A nanobody against a YozE SAM-like fold

The surface that the nanobody covered on its target, a YozE SAM-like fold from Microbacteriaceae, was made of helices and neighboring loops. It was largely polar, with several acidic side chains, a lysine and a glutamine, and a less polar stretch of threonine, phenylalanine and proline. All structures and binding outcomes here came from computation, not experiment.

Target: MTQTFPAWLRDQEKRDDEVGEFAQTFADRDDLPEHGGRSIYEGYFASEPASAQAGLDRAWMEFQAHPEPSATSDQPEGLR

Starting nanobody: QVQLQESGGGLVQAGGSLRLSCAASGILYSILGRAWYRQTPGKQRERIAIIFKSGSTYYVDSVKGRFTISRDDAKNTMYLQMNSLIPEDTAVYYCNLREAVDGSMEHFWGRGTQVTVSS

The predicted pose of the binder on its target:
């Protein structure tokens, strides 16, 4: 099952890096959109400081590439 | 264990300023973040400001432009400069430190310091 971005982000708060800082700050916000593509989140964070926008860039890239449980790394590489 | 001690609270008139300090000792692991919270009777603690080792800071809207969080790593001390105080800022203020412990984030809290803003 695919996590939403906010659900994935809440699991990142323990990281000692830019994604961890972003998660600690924003993952528990009540009005964070539960679903959406990158443009939805870019719009949501547009009024935040540059550090938040950098955090979003990094977090979104990792979210899009991350293996879910039963993740991409477990899938046959030859399937389309 | 991490121990945190707040100081600098008190009674101040509206429009005034206070500077809170939070001295930390017993830090054994990486600090993930430091924050100030406040609490009024009957309400949950609210995080009002957070500072990270990167230097990034974030504030809730009700204090933006009036409060400034900062730290002095050499002294293991965090500060909250509170300007343009209003009666709604009356609360117990708690410092918070987040440490990376055993693959988790652990919170540590001070005892709190009372700030009372009179009109």
């Amino acid at each position: 099952m695919t996590q939403t971005f906010p659900a994935w982000l809440r699991d990142q708060e323990k990281r000692d890096d830019e994604v961890g800082e972003f998660a600690q700050t924003f993952a528990d916000r009540d009005d964070l959109p539960e679903h959406g593509g990158r443009s939805i989140y870019e719009g949501y964070f547009a009024s935040e400081p540059a550090s938040a926008q950098a955090g979003l860039d990094r977090a979104w890239m990792e979210f899009q590439a991350h293996p879910e449980p039963s993740a991409t790394s477990d899938q046959p590489e030859g399937l389309r | 264990q991490v121990q945190l001690q707040e100081s600098g609270g008190g009674l101040v008139q509206a429009g005034g300023s206070l500077r809170l300090s939070c001295a930390a000792s017993g830090i054994l692991y990486s600090i993930l973040g430091r924050a100030w919270y406040r609490q009024t009777p009957g309400k949950q603690r609210e995080r009002i400001a957070i500072i990270f080792k990167s230097g990034s800071t974030y504030y809730v809207d009700s204090v933006k432009g009036r409060f400034t969080i900062s730290r002095d790593d050499a002294k293991n001390t965090m500060y909250l400069q509170m300007n343009s105080l209003i009666p709604e800022d009356t609360a117990v203020y708690y410092c918070n430190l987040r440490e990376a412990v055993d693959g988790s984030m652990e919170h540590f809290w001070g005892r709190g310091t009372q700030v009372t803003v009179s009109s």

Residues are numbered sequentially along each chain, not by an antibody scheme. A script chose the replacements, all in the binder, and each trial was built on and compared with the reference, the best design up to that point. In the starting design, all three CDR loops met the target, and the binder's framework Arg47 lay against target Thr25 and hydrogen-bonded to the backbone of Gln24 and Thr25.

Trial 1 was Leu32Ile/Phe52Tyr/Lys53Gln. Leu32 in CDR1 had rested on target Lys14 and Asp16. In CDR2, Phe52 had lain against target Glu21 and Gln24, and Lys53 had formed a salt bridge with Asp16. Here the replacements sharply lowered predicted binding. No reliable placement on the target emerged. Glutamine cannot keep a salt bridge, a plausible cost, though either subtler change may have contributed.

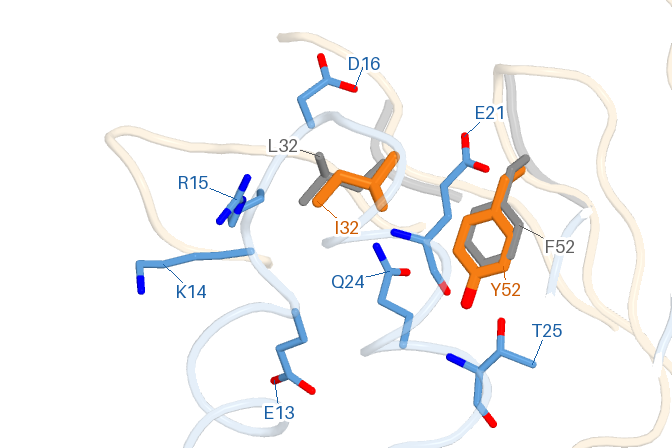
Phe52Tyr and Leu32Ile near target Lys14, Asp16, Glu21 and Gln24, with old side chains in gray, new ones in orange and target residues in blue. The close-ups each come from a single predicted structure, whose polar contacts are dashed; the text goes by what most predictions agree on, which may be fewer bonds.

Trial 2, Leu32Phe/Phe52Met/Ser104Gly, changed the same leucine and phenylalanine along with CDR3 Ser104, which had grazed target Lys14. In this variant the modelled hold on the target was far weaker, and its position was uncertain. Positions 32 and 52 stayed hydrophobic, so side-chain shape may have mattered, as may the glycine's added flexibility.

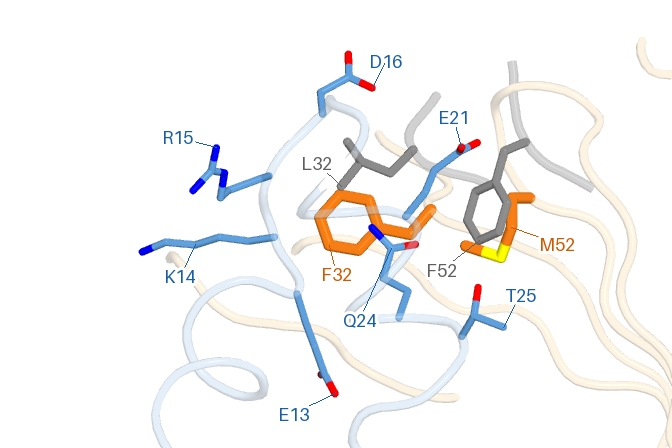
Leu32Phe and Phe52Met beside target Lys14, Asp16, Glu21 and Gln24.

Trial 3, Phe52Leu/Lys53Arg/Ser54Tyr, altered the CDR2 run facing target Asp16, Glu21 and Gln24, where Ser54 had hydrogen-bonded to Glu21. Set against the reference, it was a much weaker predicted binder, with no dependable docking. Arginine preserved the charge, so the lost ring at 52 or the bulk at 54 seemed likelier causes.

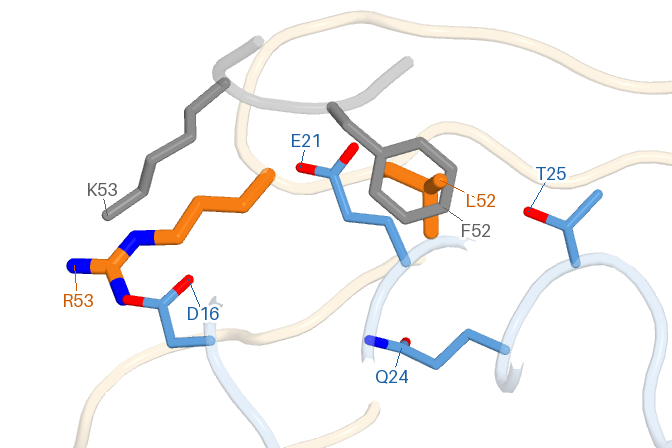
Phe52Leu and Lys53Arg with target Asp16, Glu21, Gln24 and Thr25.

Trial 4 was Leu32Glu/Phe52Arg/Ser56Tyr. Besides the two hydrophobic contacts, it changed CDR2 Ser56, which had brushed target Glu21 and Ser51. The binder was now predicted to bind far less readily, and its contacts could not be assigned. Glutamate at 32 may have been repelled by target Asp16, and arginine may have been a poor substitute for a flat ring.

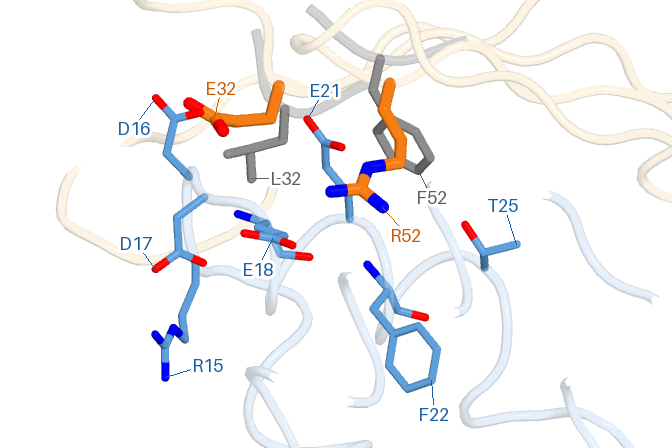
Phe52Arg and Leu32Glu near target Asp16, Glu18, Glu21 and Thr25.

Trial 5 made the single replacement Met105Ser in CDR3, where methionine had nestled against target Glu13, Lys14 and Gln24. With it, the modelled complex seemed much more loosely bound and had no well-defined arrangement. This loss belonged to one position. Long polar side chains have hydrocarbon stems that a nonpolar residue can cover, and serine was probably too short and polar to do so.

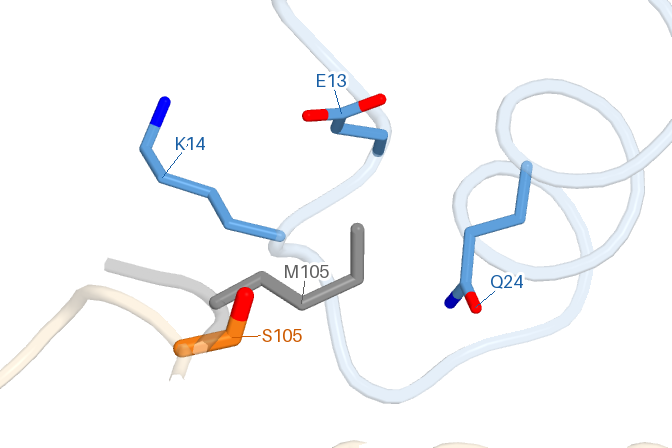
Met105Ser among target Glu13, Lys14 and Gln24.

Trial 6 was Leu32Phe/Ser54Ile/Tyr58Val. Leu32 and Ser54 had met target Lys14, Asp16 and Glu21. Tyr58 in CDR2 had lain across target Thr25, Phe26, Pro49 and Ala52, hydrogen-bonding to Ser51 and the Ala52 backbone. The predicted consequence for complex formation was a large loss. No trustworthy interface remained, perhaps because both hydroxyls and the broad tyrosine ring were gone.

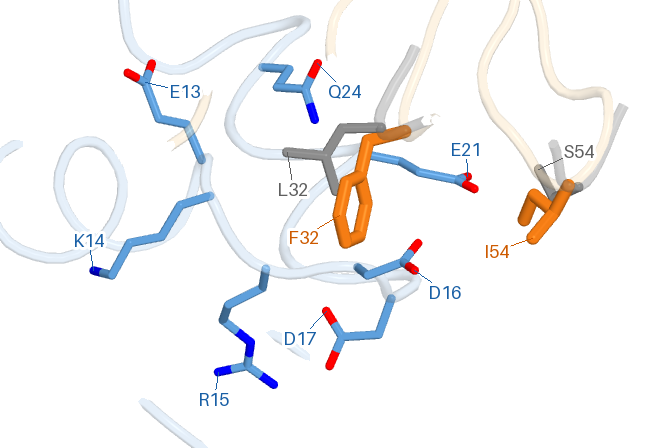
Leu32Phe and Ser54Ile near target Lys14, Asp16 and Glu21.

Trial 7, Leu32Arg/Ser54Phe/Arg98Gly, changed Leu32 and Ser54 again, plus CDR3 Arg98, which had hydrogen-bonded to target Gln24. Here computed binding fell steeply, and the binder found no settled position. Neither new side chain at 54 or 98 could make the old hydrogen bond, which may have outweighed any attraction between Arg32 and the acidic surface.

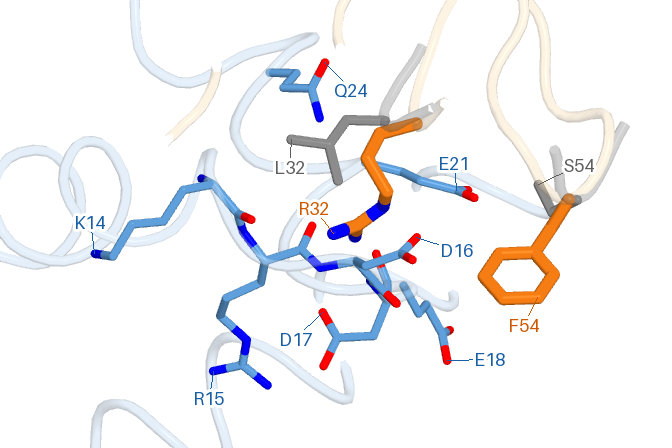
Leu32Arg and Ser54Phe near target Lys14, Asp16, Glu18 and Glu21.

Trial 8, Leu32Asp/Tyr58His/Met105Gln, replaced the residues covering target Lys14 and Asp16, the Thr25 and Phe26 stretch, and Glu13 and Gln24. The variant's predicted hold was much weaker, with no credible bound geometry. Making all three sites more polar probably gave up useful nonpolar contact.

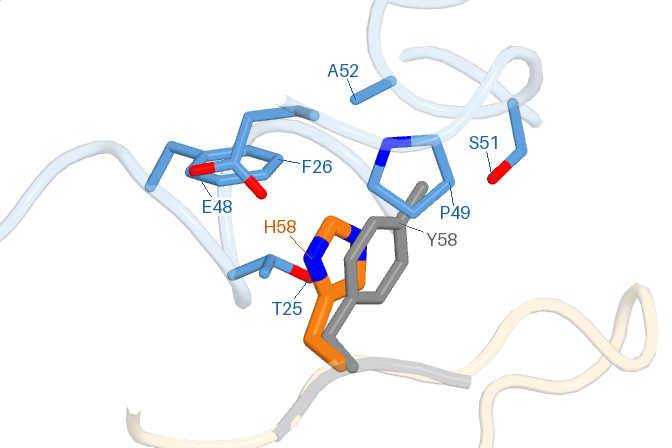
Tyr58His beside target Thr25, Phe26, Pro49, Ser51 and Ala52.

Trial 9 was Leu32Glu/Ser56Tyr/Ser104Gly. Leu32 had sat on target Lys14 and Asp16, while the two serines had made only glancing contact. Relative to the reference, this was a far weaker binder in the model, and its placement was unresolved. Suspicion fell on Leu32Glu, which removed the only substantial contact of the three, although it was not isolated.

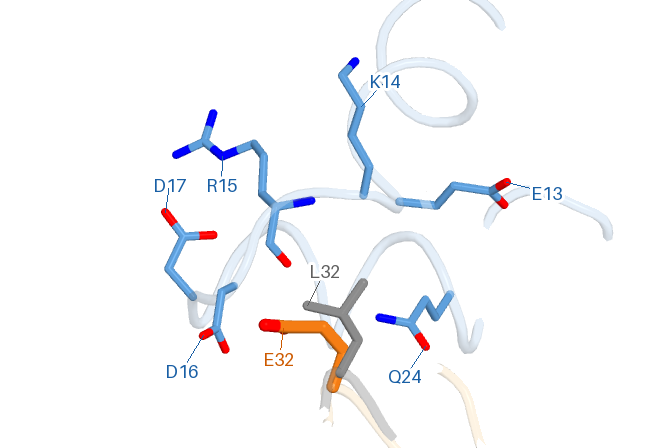
Leu32Glu near target Lys14, Arg15, Asp16 and Asp17.

Trial 10 was Ser30Lys/Lys53Arg/Met105Leu. Ser30 in CDR1 had just reached target Asp16, the salt-bridge partner of Lys53, and Met105 had covered target Glu13, Lys14 and Gln24. The binder was now predicted to bind more readily, and all three replacements entered the reference. Lys30 formed a new salt bridge with Asp16, Arg53 kept the existing one, and Leu105 lay against Glu13 and Gln24. Binder Tyr58 gained hydrogen bonds to target Arg29 and Glu48, losing its bond to Ser51 and its packing against Ala52. The extra charge pairing was a plausible source of the gain, but the credit could not be divided.

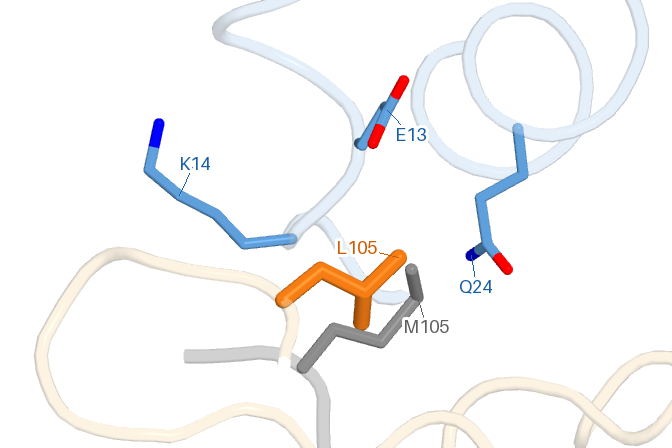
Met105Leu among target Glu13, Lys14 and Gln24.

Trial 11, Leu32Arg/Ser104Arg/Leu105Tyr, changed Leu32 and Ser104, both near target Lys14, and the new leucine against Glu13 and Gln24. With these, the computed complex seemed far looser and took no definite form. The arginines may have been repelled by Lys14, and tyrosine may have been too large for position 105.

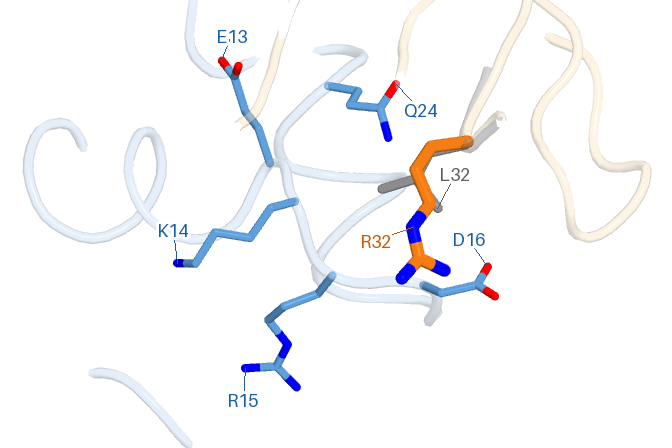
Leu32Arg near target Lys14, Arg15 and Asp16.

Trial 12 was Phe52Gly/Gly103Gln/Leu105Ala. Phe52 and Leu105 had both leaned on target Gln24, and CDR3 Gly103 had skimmed Lys14. The result was a large predicted loss in complex formation, without a reliable interface. Cutting back both hydrophobic side chains probably uncovered the surface around Gln24.

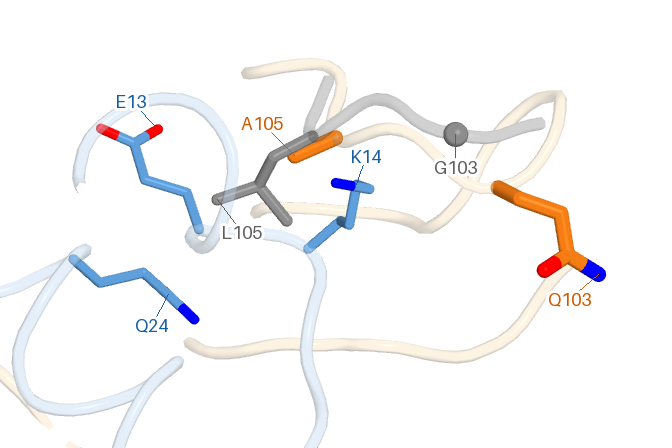
Leu105Ala and Gly103Gln near target Glu13, Lys14 and Gln24.

Trial 13 was Gly33Tyr/Ser54Thr/Arg98Gln. Gly33 in CDR1 had lightly touched target Gln24, while Ser54 and Arg98 had hydrogen-bonded to Glu21 and Gln24. Here predicted binding dropped greatly, and the docking was uncertain. Threonine and glutamine can still donate hydrogen bonds, so altered geometry or crowding by the tyrosine may have been responsible.

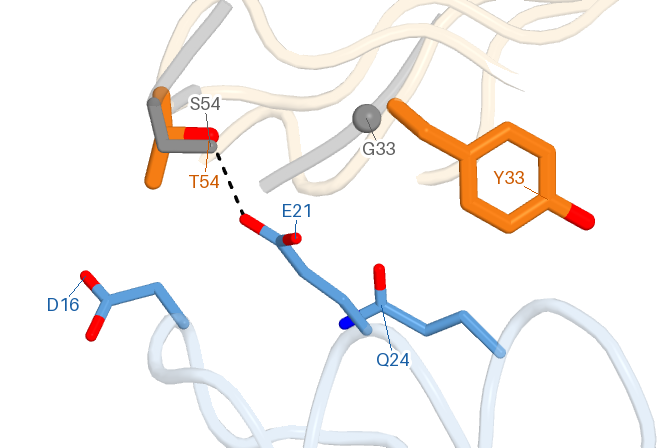
Ser54Thr and Gly33Tyr with target Asp16, Glu21 and Gln24.

Trial 14, Phe52Gln/Ser54Gly/Tyr58Trp, changed the CDR2 contacts with target Glu21 and Gln24, and the tyrosine that now lay on Thr25 and Phe26 and bonded to Arg29 and Glu48. The modelled hold was far weaker, leaving no contacts that could be trusted. The loss of the phenyl ring and both hydroxyls offered a likely explanation.

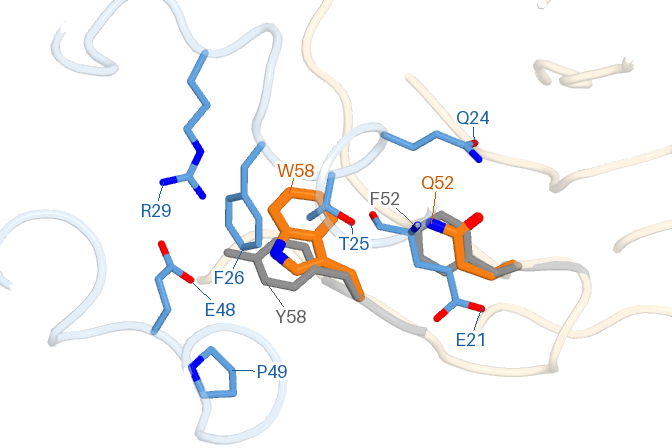
Tyr58Trp and Phe52Gln near target Glu21, Gln24, Thr25, Phe26, Arg29 and Glu48.

Trial 15 was Arg53Tyr/Ala100Leu/Ser104Ile. Arg53 had paired with target Asp16, CDR3 Ala100 had made no lasting contact, and Ser104 had grazed Lys14. Against the reference, the variant was a much weaker predicted binder with no clear placement. As in trial 1, position 53 had lost its charge, which suggested, without proving, that the salt bridge mattered.

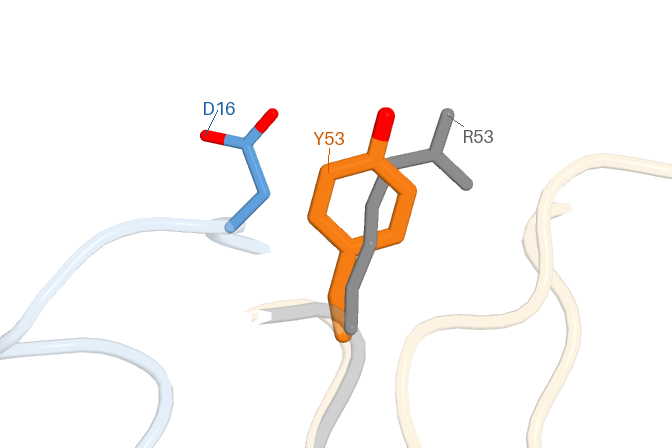
Arg53Tyr beside target Asp16.

Trial 16 was Leu32Tyr/Ser56Gly/Tyr58Arg. Ser56 had only brushed target Glu21, whereas Leu32 and Tyr58 had covered Lys14, Asp16, Thr25 and Phe26. The binder was now expected to bind far less readily, and no convincing complex emerged. Tyrosine may have overfilled the leucine's place, and arginine at 58 may have been repelled by target Arg29.

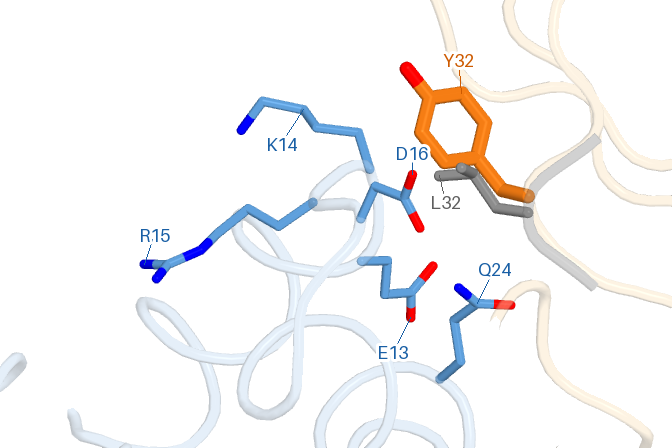
Leu32Tyr near target Lys14, Arg15, Asp16 and Gln24.

Trial 17 made the single replacement Gly33Ala, at the glycine that had lightly touched target Gln24. With it, the modelled complex seemed more tightly bound, and the variant became the reference. Ala33 still made only faint contact with Gln24, though binder Lys30 now also pressed against target Asp16. The contacts did little to explain the gain. A methyl group may have steadied CDR1 in a space too small for the tyrosine of trial 13.

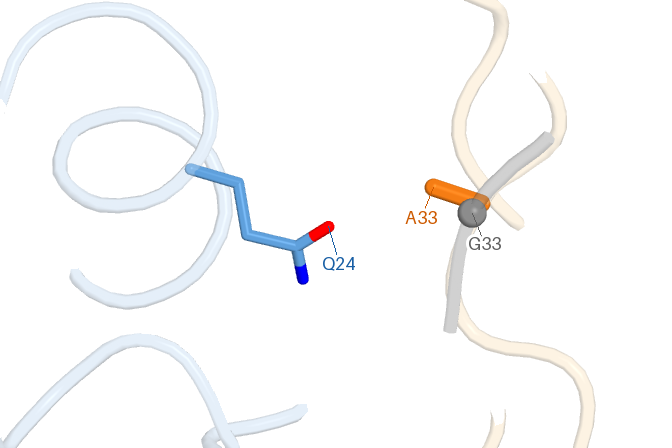
Gly33Ala beside target Gln24.

Trial 18 was Leu28Lys/Ala100Gln/His107Arg. Leu28 in CDR1 and His107 in CDR3 had made no persistent contact, and Ala100 had by then been grazing target Lys14. The predicted consequence for complex formation was a gain, and all three were kept. Gln100 hydrogen-bonded to the Lys14 backbone and Arg107 formed a salt bridge with target Glu13. Lys28 stayed clear of the target, and Lys30 lost its added packing but kept its salt bridge. The new polar bonds probably helped, though no replacement was tested alone.

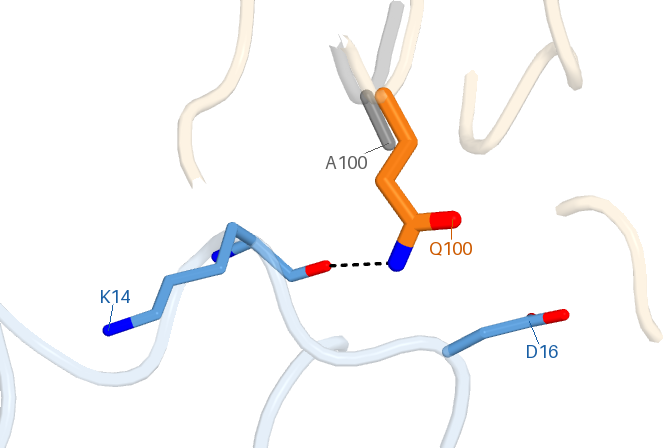
Ala100Gln near target Lys14 and Asp16.

The best design overall was that of trial 18, carrying Leu28Lys/Ser30Lys/Gly33Ala/Lys53Arg/Ala100Gln/Met105Leu/His107Arg. Its predicted binding was far better than that of the starting nanobody, and its interface was modelled with confidence.

Final nanobody: QVQLQESGGGLVQAGGSLRLSCAASGIKYKILARAWYRQTPGKQRERIAIIFRSGSTYYVDSVKGRFTISRDDAKNTMYLQMNSLIPEDTAVYYCNLREQVDGSLERFWGRGTQVTVSS

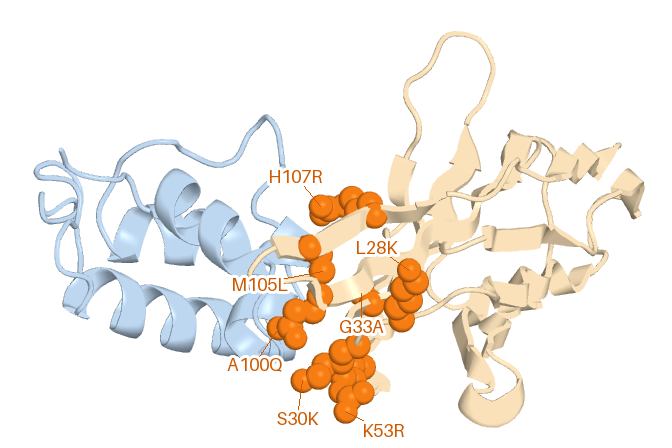
The whole final complex, with the target in pale blue, the binder in pale orange and side chains that differ from the start as orange spheres.

The predictions favored keeping the central contacts and adding polar partners around them. On the binder, that meant leucine at 32 against target Lys14 and Asp16, phenylalanine at 52 against Glu21 and Gln24, and a medium-sized nonpolar side chain, leucine or methionine, at 105 over Glu13, Lys14 and Gln24. Binder Tyr58 supplied a ring for target Thr25, Phe26 and Pro49, and hydrogen bonds for Arg29 and Glu48. Binder Ser54 and Arg98 bonded to target Glu21 and Gln24, and binder Arg47, never varied, held the Gln24 and Thr25 backbone.

The favored additions were long, positive side chains facing acidic ones: binder Lys30 alongside Arg53 at target Asp16, and binder Arg107 at target Glu13. Glutamine at binder position 100 reached the target's Lys14 backbone, and alanine was preferred to glycine at 33.

The predictions argued against a small polar residue at binder position 105, loss of charge at 53, bulk at 33 or 54, and replacing Leu32, Phe52, Ser54, Tyr58 or Arg98. Positive charge was no general remedy, since every variant with arginine at 32, 52, 58 or 104 fared badly. Only the warning about serine at 105 rested on a lone replacement, and the others were inferred from combinations.